# Redesigning a nanobody against an Rv3235 family protein

The surface covered by the nanobody comprised a helical face, neighbouring loops and a stretch of strand on an Rv3235 family protein from Micrococcaceae, possibly a single domain of it. All structures and binding outcomes were computed, not measured.

Target: MDRIFRRPAVTASERKTVLELSHAVSRAVFEIIAGYRSVGQLAFVMEPECVKKLRAQAILQTGGYTLQPEPGTSHGQVRSLHLWPTLSGAYECSVIVAFKHRVRAVALRIEPWHGRWQITNVEMI

Starting nanobody: DVQLVESGGGLVQPGGSLRLSCAASESLSSIHILAWYRQGPGEQRELVAVIIGESNTKYADSVKGRFTISRDNAKNMVYLLMSNLRPEDTAVYYCNRFLGYPWGQGTQVTVSS

Co-folded model of the target and the binder:
């Protein structure tokens, strides 16, 4: 991060995009594993091999997208999110998500791809 | 807690066009990633279109080239312009933050001759 070097408005918009994407995806992956959300919704922003990996994990844990959330279903709340730009132009992201009785962590890698941002790795801890 | 309210649905003939609107209760400029979804009878809700920032868009294969998502932050509006409509586009359409909740009432689009 270069605090002395002024960056174009596009750079500020880039960081905002990656931040909001990381926030949304970090909550959604736990909903997918729990069976409340279709992994297909992440295909818009996630590399196909990463989608396949996540789908396989969801099937193993809960049989996949098998549950319907009820009104008032408790969703995870992002407690902290740490973005770390890399030399290759990607971002690494660590997110702590709080649930009613526990805290979960997820690591994401976000890479530029043809003028867009794409999740290329998801590791739940 | 931004509420998003959908409108503009209706009955159209195949090949017709509609523009759906989505009004935000607060400034849209605070919401960077917005999406349209749809749910047909007995179907799961599916993501149809995403807009990231001002103009970065992505679409489901089934609607590519026919649907256009846009936003007007000055008017706090999100739009879905649908053209060359087909019977299989019949669904309740929803506007929301990308991967967001809760869902609004939606707006019904029915494509039938």
């Amino acid at each position: 991060m270069d605090r002395i070097f002024r960056r174009p408005a596009v750079t500020a918009s880039e960081r905002k995009t990656v931040l909001e994407l990381s926030h949304a995806v970090s909550r959604a992956v736990f909903e997918i594993i729990a069976g409340y959300r279709s992994v297909g919704q992440l295909a818009f922003v996630m590399e196909p091999e990463c989608v396949k990996k996540l789908r396989a994990q969801a099937i193993l844990q809960t049989g996949g997208y098998t549950l319907q959330p009820e009104p008032g279903t408790s969703h995870g709340q992002v407690r902290s999110l740490h973005l770390w730009p890399t030399l290759s132009g990607a971002y690494e992201c660590s997110v702590i998500v709080a649930f009613k009785h526990r805290v979960r962590a997820v690591a994401l890698r976000i890479e530029p791809w043809h003028g867009r941002w794409q999740i290329t790795n998801v590791e739940m801890i | 807690d931004v509420q998003l309210v959908e409108s503009g649905g209706g009955l159209v003939q195949p090949g017709g066009s509609l523009r759906l609107s989505c009004a935000a209760s607060e400034s849209l400029s605070s919401i960077h990633i917005l999406a349209w979804y749809r749910q047909g009878p007995g179907e799961q809700r599916e993501l149809v279109a995403v807009i990231i920032g001002e103009s970065n868009t992505k679409y489901a294969d089934s609607v590519k080239g026919r649907f256009t998502i846009s936003r007007d932050n000055a008017k706090n509006m999100v739009y879905l312009l649908m053209s060359n409509l087909r019977p299989e586009d019949t669904a309740v359409y929803y506007c929301n933050r990308f991967l967001g909740y809760p869902w609004g009432q939606g707006t019904q689009v029915t494509v039938s001759s």

Numbering ran sequentially along each chain, without an antibody scheme. Substitutions were always in the binder, and each step modified the current lead, initially the starting nanobody.

## Step 1: S30A+L99M

S30A+L99M gave a loss in predicted affinity. In CDR3, L99 had nestled among target A24, V25, A28, R37, Q41 and L42. Methionine kept the backbone hydrogen bond to R37 but lost V25 and L42, suggesting that an unbranched chain filled this pocket less well. Position 30 in CDR1 remained peripheral, though its effect was not isolated.

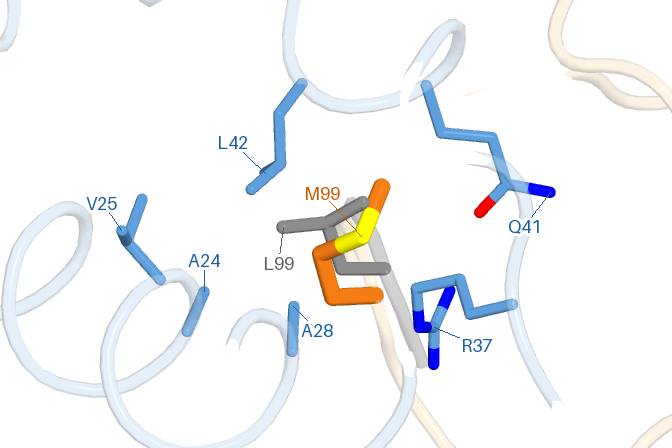
L99M beside target A24, V25, A28 and L42, with the old side chain gray, the new one orange and target residues blue. These views use one predicted model apiece and draw its polar contacts as dashes; the text goes by what most predictions agree on, which may be fewer bonds.

## Step 2: I31V+Y59H

I31V+Y59H was predicted to improve binding and became the current lead. Before and after, position 31 (CDR1) only grazed target E20, and position 59 (CDR2) target F44. Elsewhere, binder N56 gained a hydrogen bond to the target G115 backbone and binder F98 reached target L21, while CDR1 lost hydrogen bonds to target K16 and T17. These mixed changes did not clearly explain the gain.

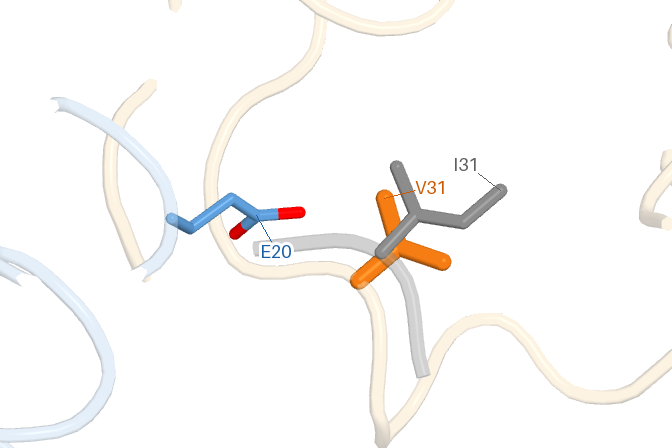
I31V beside target E20.

## Step 3: F98P+L99F

With F98P+L99F, predicted affinity fell far below that of the current lead. F98 had rested against target L21 and V45, but the variant could not be placed reliably. Proline may have distorted CDR3, or phenylalanine may have overfilled the leucine pocket.

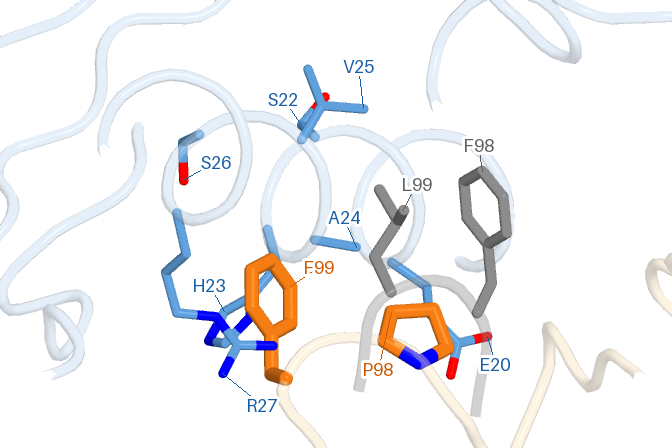
F98P+L99F overlaid on the earlier pose, near target E20, A24, V25 and R27.

## Step 4: I52V+F98R

The binder bearing I52V+F98R greatly underperformed the current lead in prediction, and its position on the target was uncertain. I52 in CDR2 had only brushed target T17. The likelier cause was arginine's charge against the hydrophobic target residues L21 and V45.

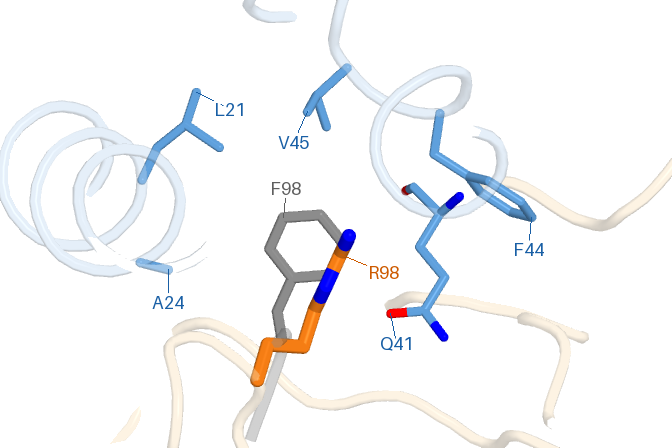
F98R overlaid on the earlier pose, near target L21, F44 and V45.

## Step 5: V31A+R97N+G100R+Y101W

The computed verdict on V31A+R97N+G100R+Y101W was strongly detrimental, with no dependable binding mode. Y101 in CDR3 had hydrogen-bonded to target R27 and lain against target R27 and H75, whereas the other three positions made little contact. Tryptophan removed the hydroxyl, and arginine brought positive charge near R27; either might have hurt.

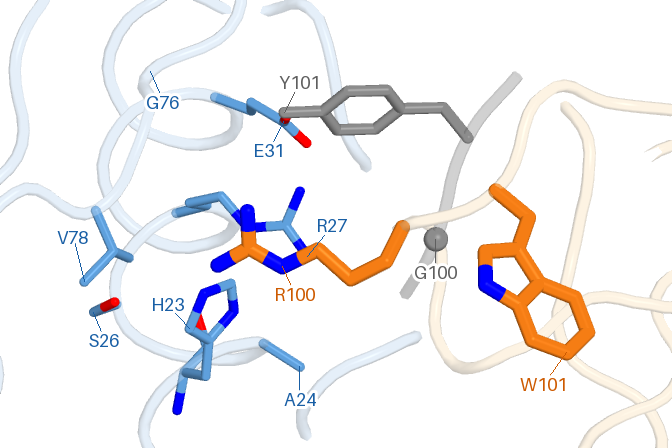
G100R+Y101W overlaid on the earlier pose, near target H23, R27 and E31.

## Step 6: H32R+T57G

H32R+T57G increased predicted binding and became the current lead. In CDR1, histidine had contacted target K16 and bonded through its backbone to target E20. Arginine kept both, added hydrogen bonds to target S13 and T17, and lay along T17 and E20. Its reach plausibly outweighed the loss of CDR2 hydrogen bonds from position 57 to target R116 and from N56 to target G115.

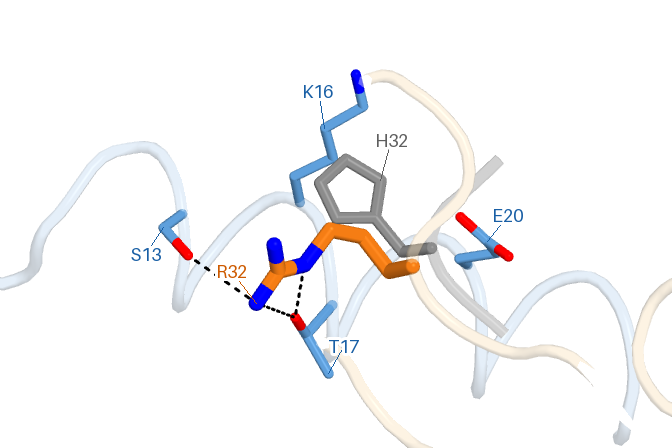
H32R beside target S13, K16, T17 and E20.

## Step 7: R32W+K58Y+H59L+L99Q

R32W+K58Y+H59L+L99Q brought a large loss in predicted affinity and left no trustworthy model of the complex. It replaced R32's polar side chain, the K58 that bonded to the target F44 backbone, and the pocket-filling leucine, along with peripheral H59. Polar glutamine seemed ill suited to that pocket, but no single cause could be assigned.

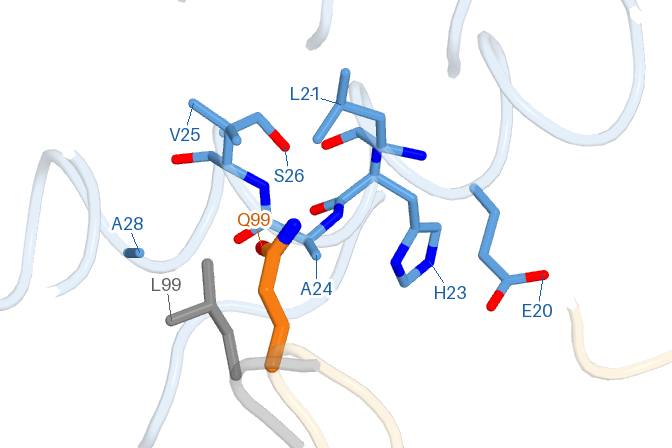
L99Q overlaid on the earlier pose, near target L21, A24, V25 and A28.

## Step 8: N56I+K58Y+F98S+Y101R

N56I+K58Y+F98S+Y101R was predicted to impair binding severely. The nanobody adopted another pose, in which position 58 left target F44 for R79, I96 and V103. S98 merely skimmed target M124 and I125, and I56 and R101 had no stable partners. Removing several supports together apparently dislodged the binder.

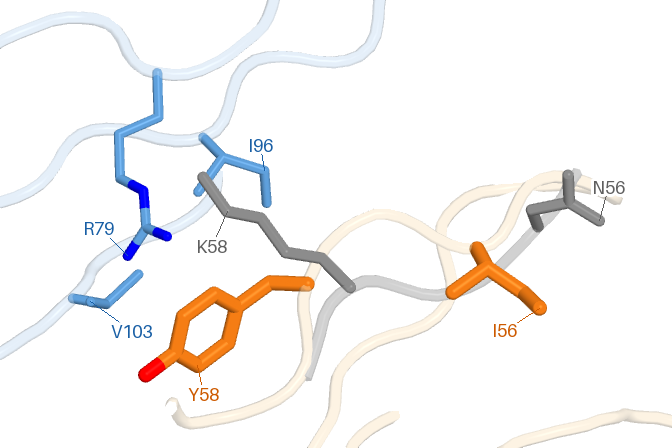
K58Y+N56I with the old binder overlaid on the new pose, near target R79, I96 and V103.

## Step 9: L99Y+Y101E

With L99Y+Y101E, modelled affinity dropped far below that of the current lead. Y99 hydrogen-bonded to target E31 and R37 but lost target V25 and L42, as methionine had. E101 gave up the old tyrosine's contacts with target R27, H75 and E31, perhaps repelled by E31. New polar bonds apparently could not replace the lost packing.

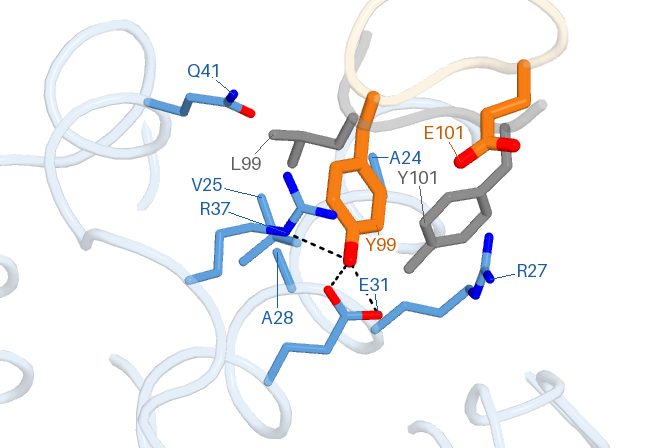
L99Y+Y101E beside target V25, R27, E31 and R37.

## Step 10: V31Y+V50I+I52P+L99I

The V31Y+V50I+I52P+L99I binder was predicted to trail the current lead badly and had no reliable placement. V50 in CDR2 had touched target F44, while V31 and I52 were marginal. Isoleucine branches nearer the backbone than leucine and may have fitted poorly at 99, although proline could equally have disturbed CDR2.

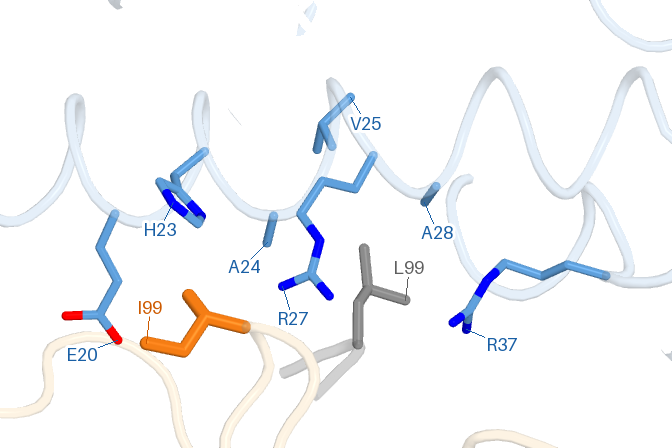
L99I overlaid on the earlier pose, near target A24, V25, A28 and R37.

## Step 11: N56K+G57T

N56K+G57T was judged roughly inconsequential for predicted binding and was not retained. Both CDR2 positions had lacked stable contacts. K56 now touched target G115, and T57 restored the backbone hydrogen bond to target R116, while framework Q44 lost target Y65. Extra contact at this edge seemed to count for little.

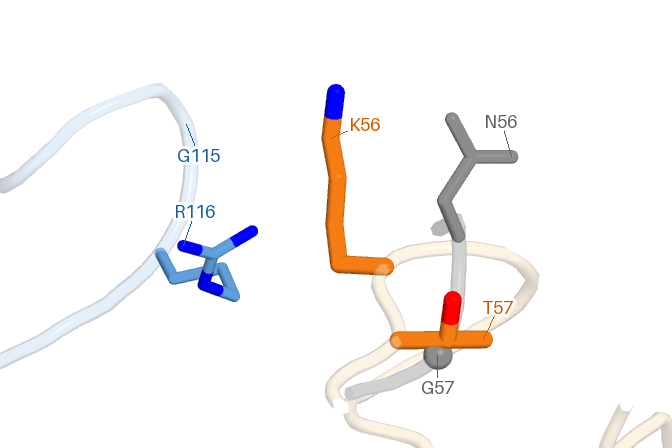
N56K+G57T beside target G115 and R116.

## Step 12: S30D+V31P+I52F+K58D

S30D+V31P+I52F+K58D decreased predicted binding. D30 traded a backbone hydrogen bond to target K16 for a salt bridge, F52 reached target V45 and R116, and P31 stayed marginal. D58 formed a salt bridge with R116 but lost lysine's bond to the target F44 backbone, and binder R32 lost its bond to target T17. Exposed salt bridges often yield little, which may explain the balance.

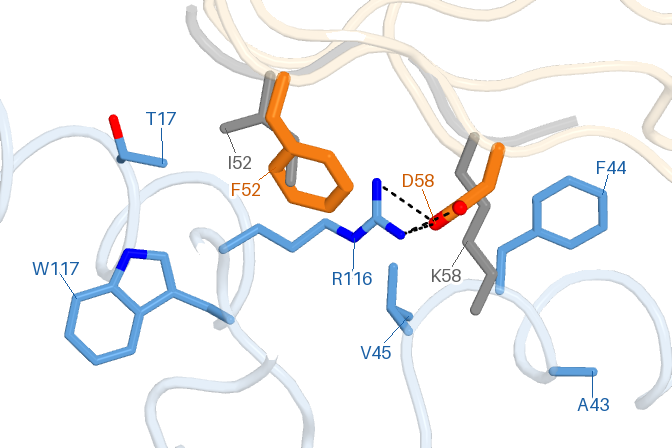
K58D+I52F beside target F44, V45 and R116.

## Step 13: V31R+K58E

V31R+K58E also gave a predicted affinity loss. Position 31 still only grazed target E20. Like aspartate, E58 paired with target R116 and touched target F44, but could not donate a hydrogen bond to its backbone. Together, the two variants suggested that this bond mattered more than charge complementarity.

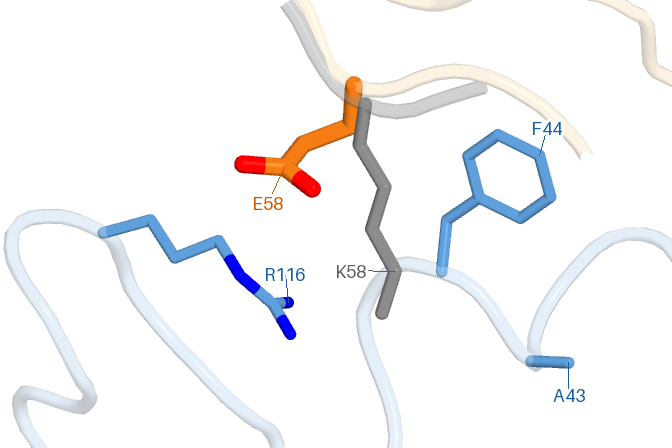
K58E beside target A43, F44 and R116.

## Step 14: I52H+N56L

I52H+N56L was expected to weaken binding. Where isoleucine had brushed target T17, H52 lay against target R116 and W117 and bonded to the W117 backbone. L56 gained only a glancing contact with R116. The added contacts did not explain the loss.

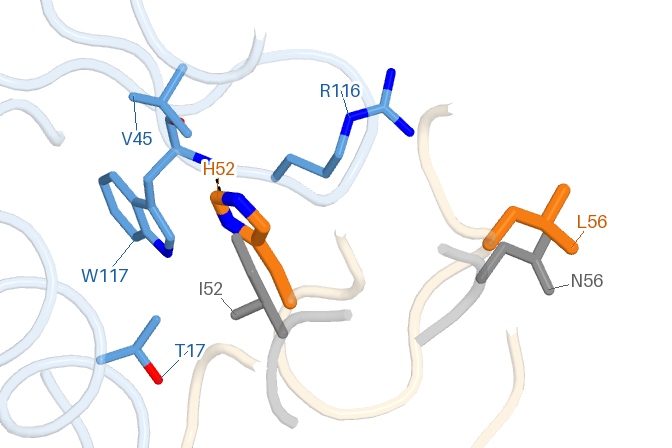
I52H+N56L beside target T17, R116 and W117.

## Step 15: I52H+L99H

With I52H+L99H, expected affinity was far below that of the current lead, and no credible pose emerged. I52H had still allowed a pose in step 14, so suspicion fell on L99H, which offered a flat, polar ring to the largely aliphatic target pocket.

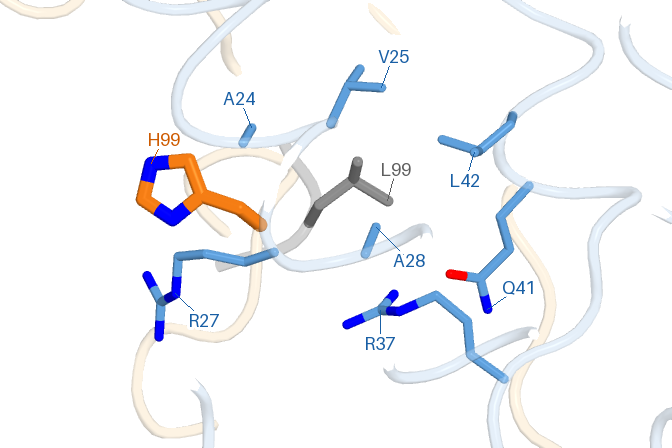
L99H overlaid on the earlier pose, near target A24, V25, A28 and L42.

## Step 16: S55T+G57D+F98L+G100S

The binder bearing S55T+G57D+F98L+G100S outperformed the current lead in prediction and replaced it. L98 touched target A24 instead of L21 and V45, and S100 skimmed target R27 and R37. In CDR2, D57 bonded through its backbone to target R116, while T55 had no stable partner.

Binder Y101 left target H75, but framework Y37 gained target Q41 and framework Q44 gained target S38 and L67. A smaller hydrophobic residue at 98 may have let the framework settle closer, though no substitution could be credited alone.

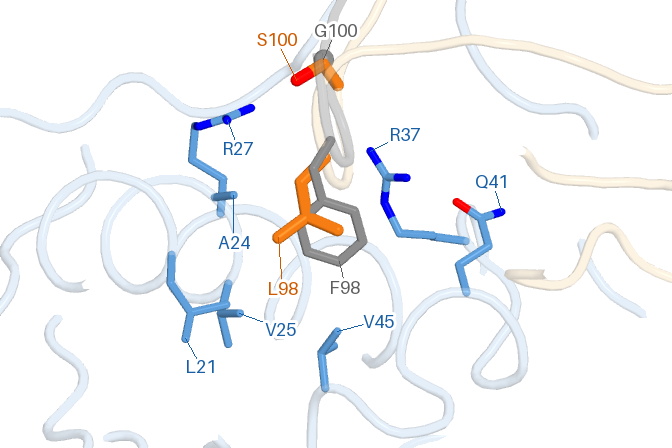
F98L+G100S beside target L21, A24, R27 and R37.

## Step 17: R32S+Y101F

The computed verdict on R32S+Y101F was highly detrimental. S32 kept hydrogen bonds to target T17 and E20 but lost arginine's packing along K16 and E20. Y101 had lain against target R37 and the P71–S74 loop, whereas F101 shifted to target H75. Framework R45 also lost its salt bridge with target E70. Both arginine's length and tyrosine's hydroxyl may have mattered.

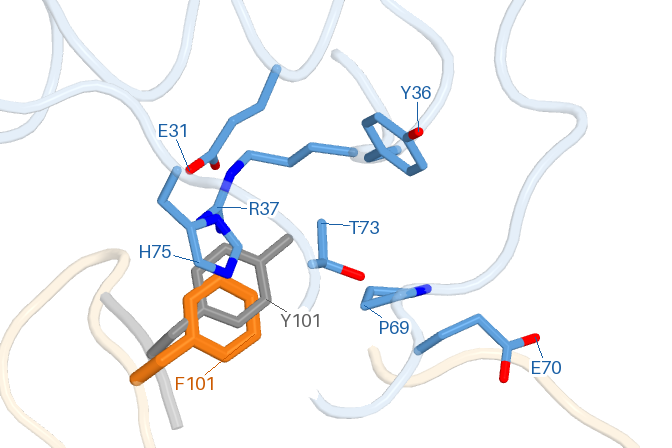
Y101F beside target R37, E70, T73 and H75.

## What the predictions favored

The best design came from step 16 and carried I31V+H32R+S55T+T57D+Y59H+F98L+G100S relative to the start. Its predicted binding was far better, and its interface was modelled with confidence.

Final nanobody: DVQLVESGGGLVQPGGSLRLSCAASESLSSVRILAWYRQGPGEQRELVAVIIGETNDKHADSVKGRFTISRDNAKNMVYLLMSNLRPEDTAVYYCNRLLSYPWGQGTQVTVSS

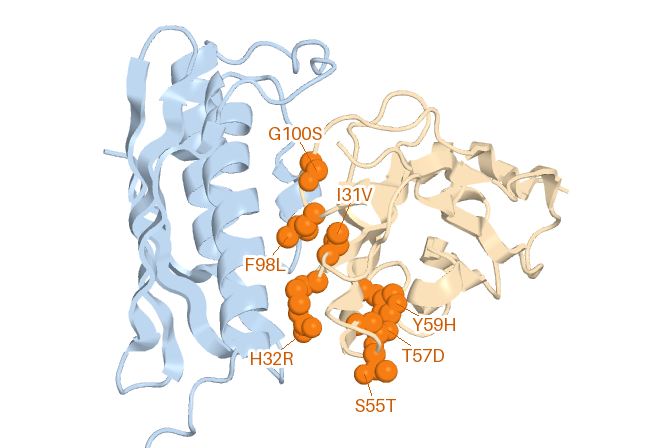
The final complex, with the target pale blue, the binder pale orange and side chains differing from the start as orange spheres.

The predictions favored leucine at binder position 99, filling the pocket around target A24, V25, A28 and L42, with a hydrophobic neighbour at 98. They favored a long hydrogen-bond donor, arginine, at 32 along target K16, T17 and E20, beside I33 on target L21. Lysine at 58 suited the target F44 backbone, with binder L47, V50 and A60 around its ring, and tyrosine at 101 suited the P71–S74 loop. Framework residues 44–47 extended the interface across target S38, G40, Q41 and E70.

These preferences were inferred from combined substitutions. Within that limit, the predictions argued against replacing I52, L99 or Y101, placing proline or polar residues at 98, and trading the backbone-directed hydrogen bond of K58 for a salt bridge with target R116.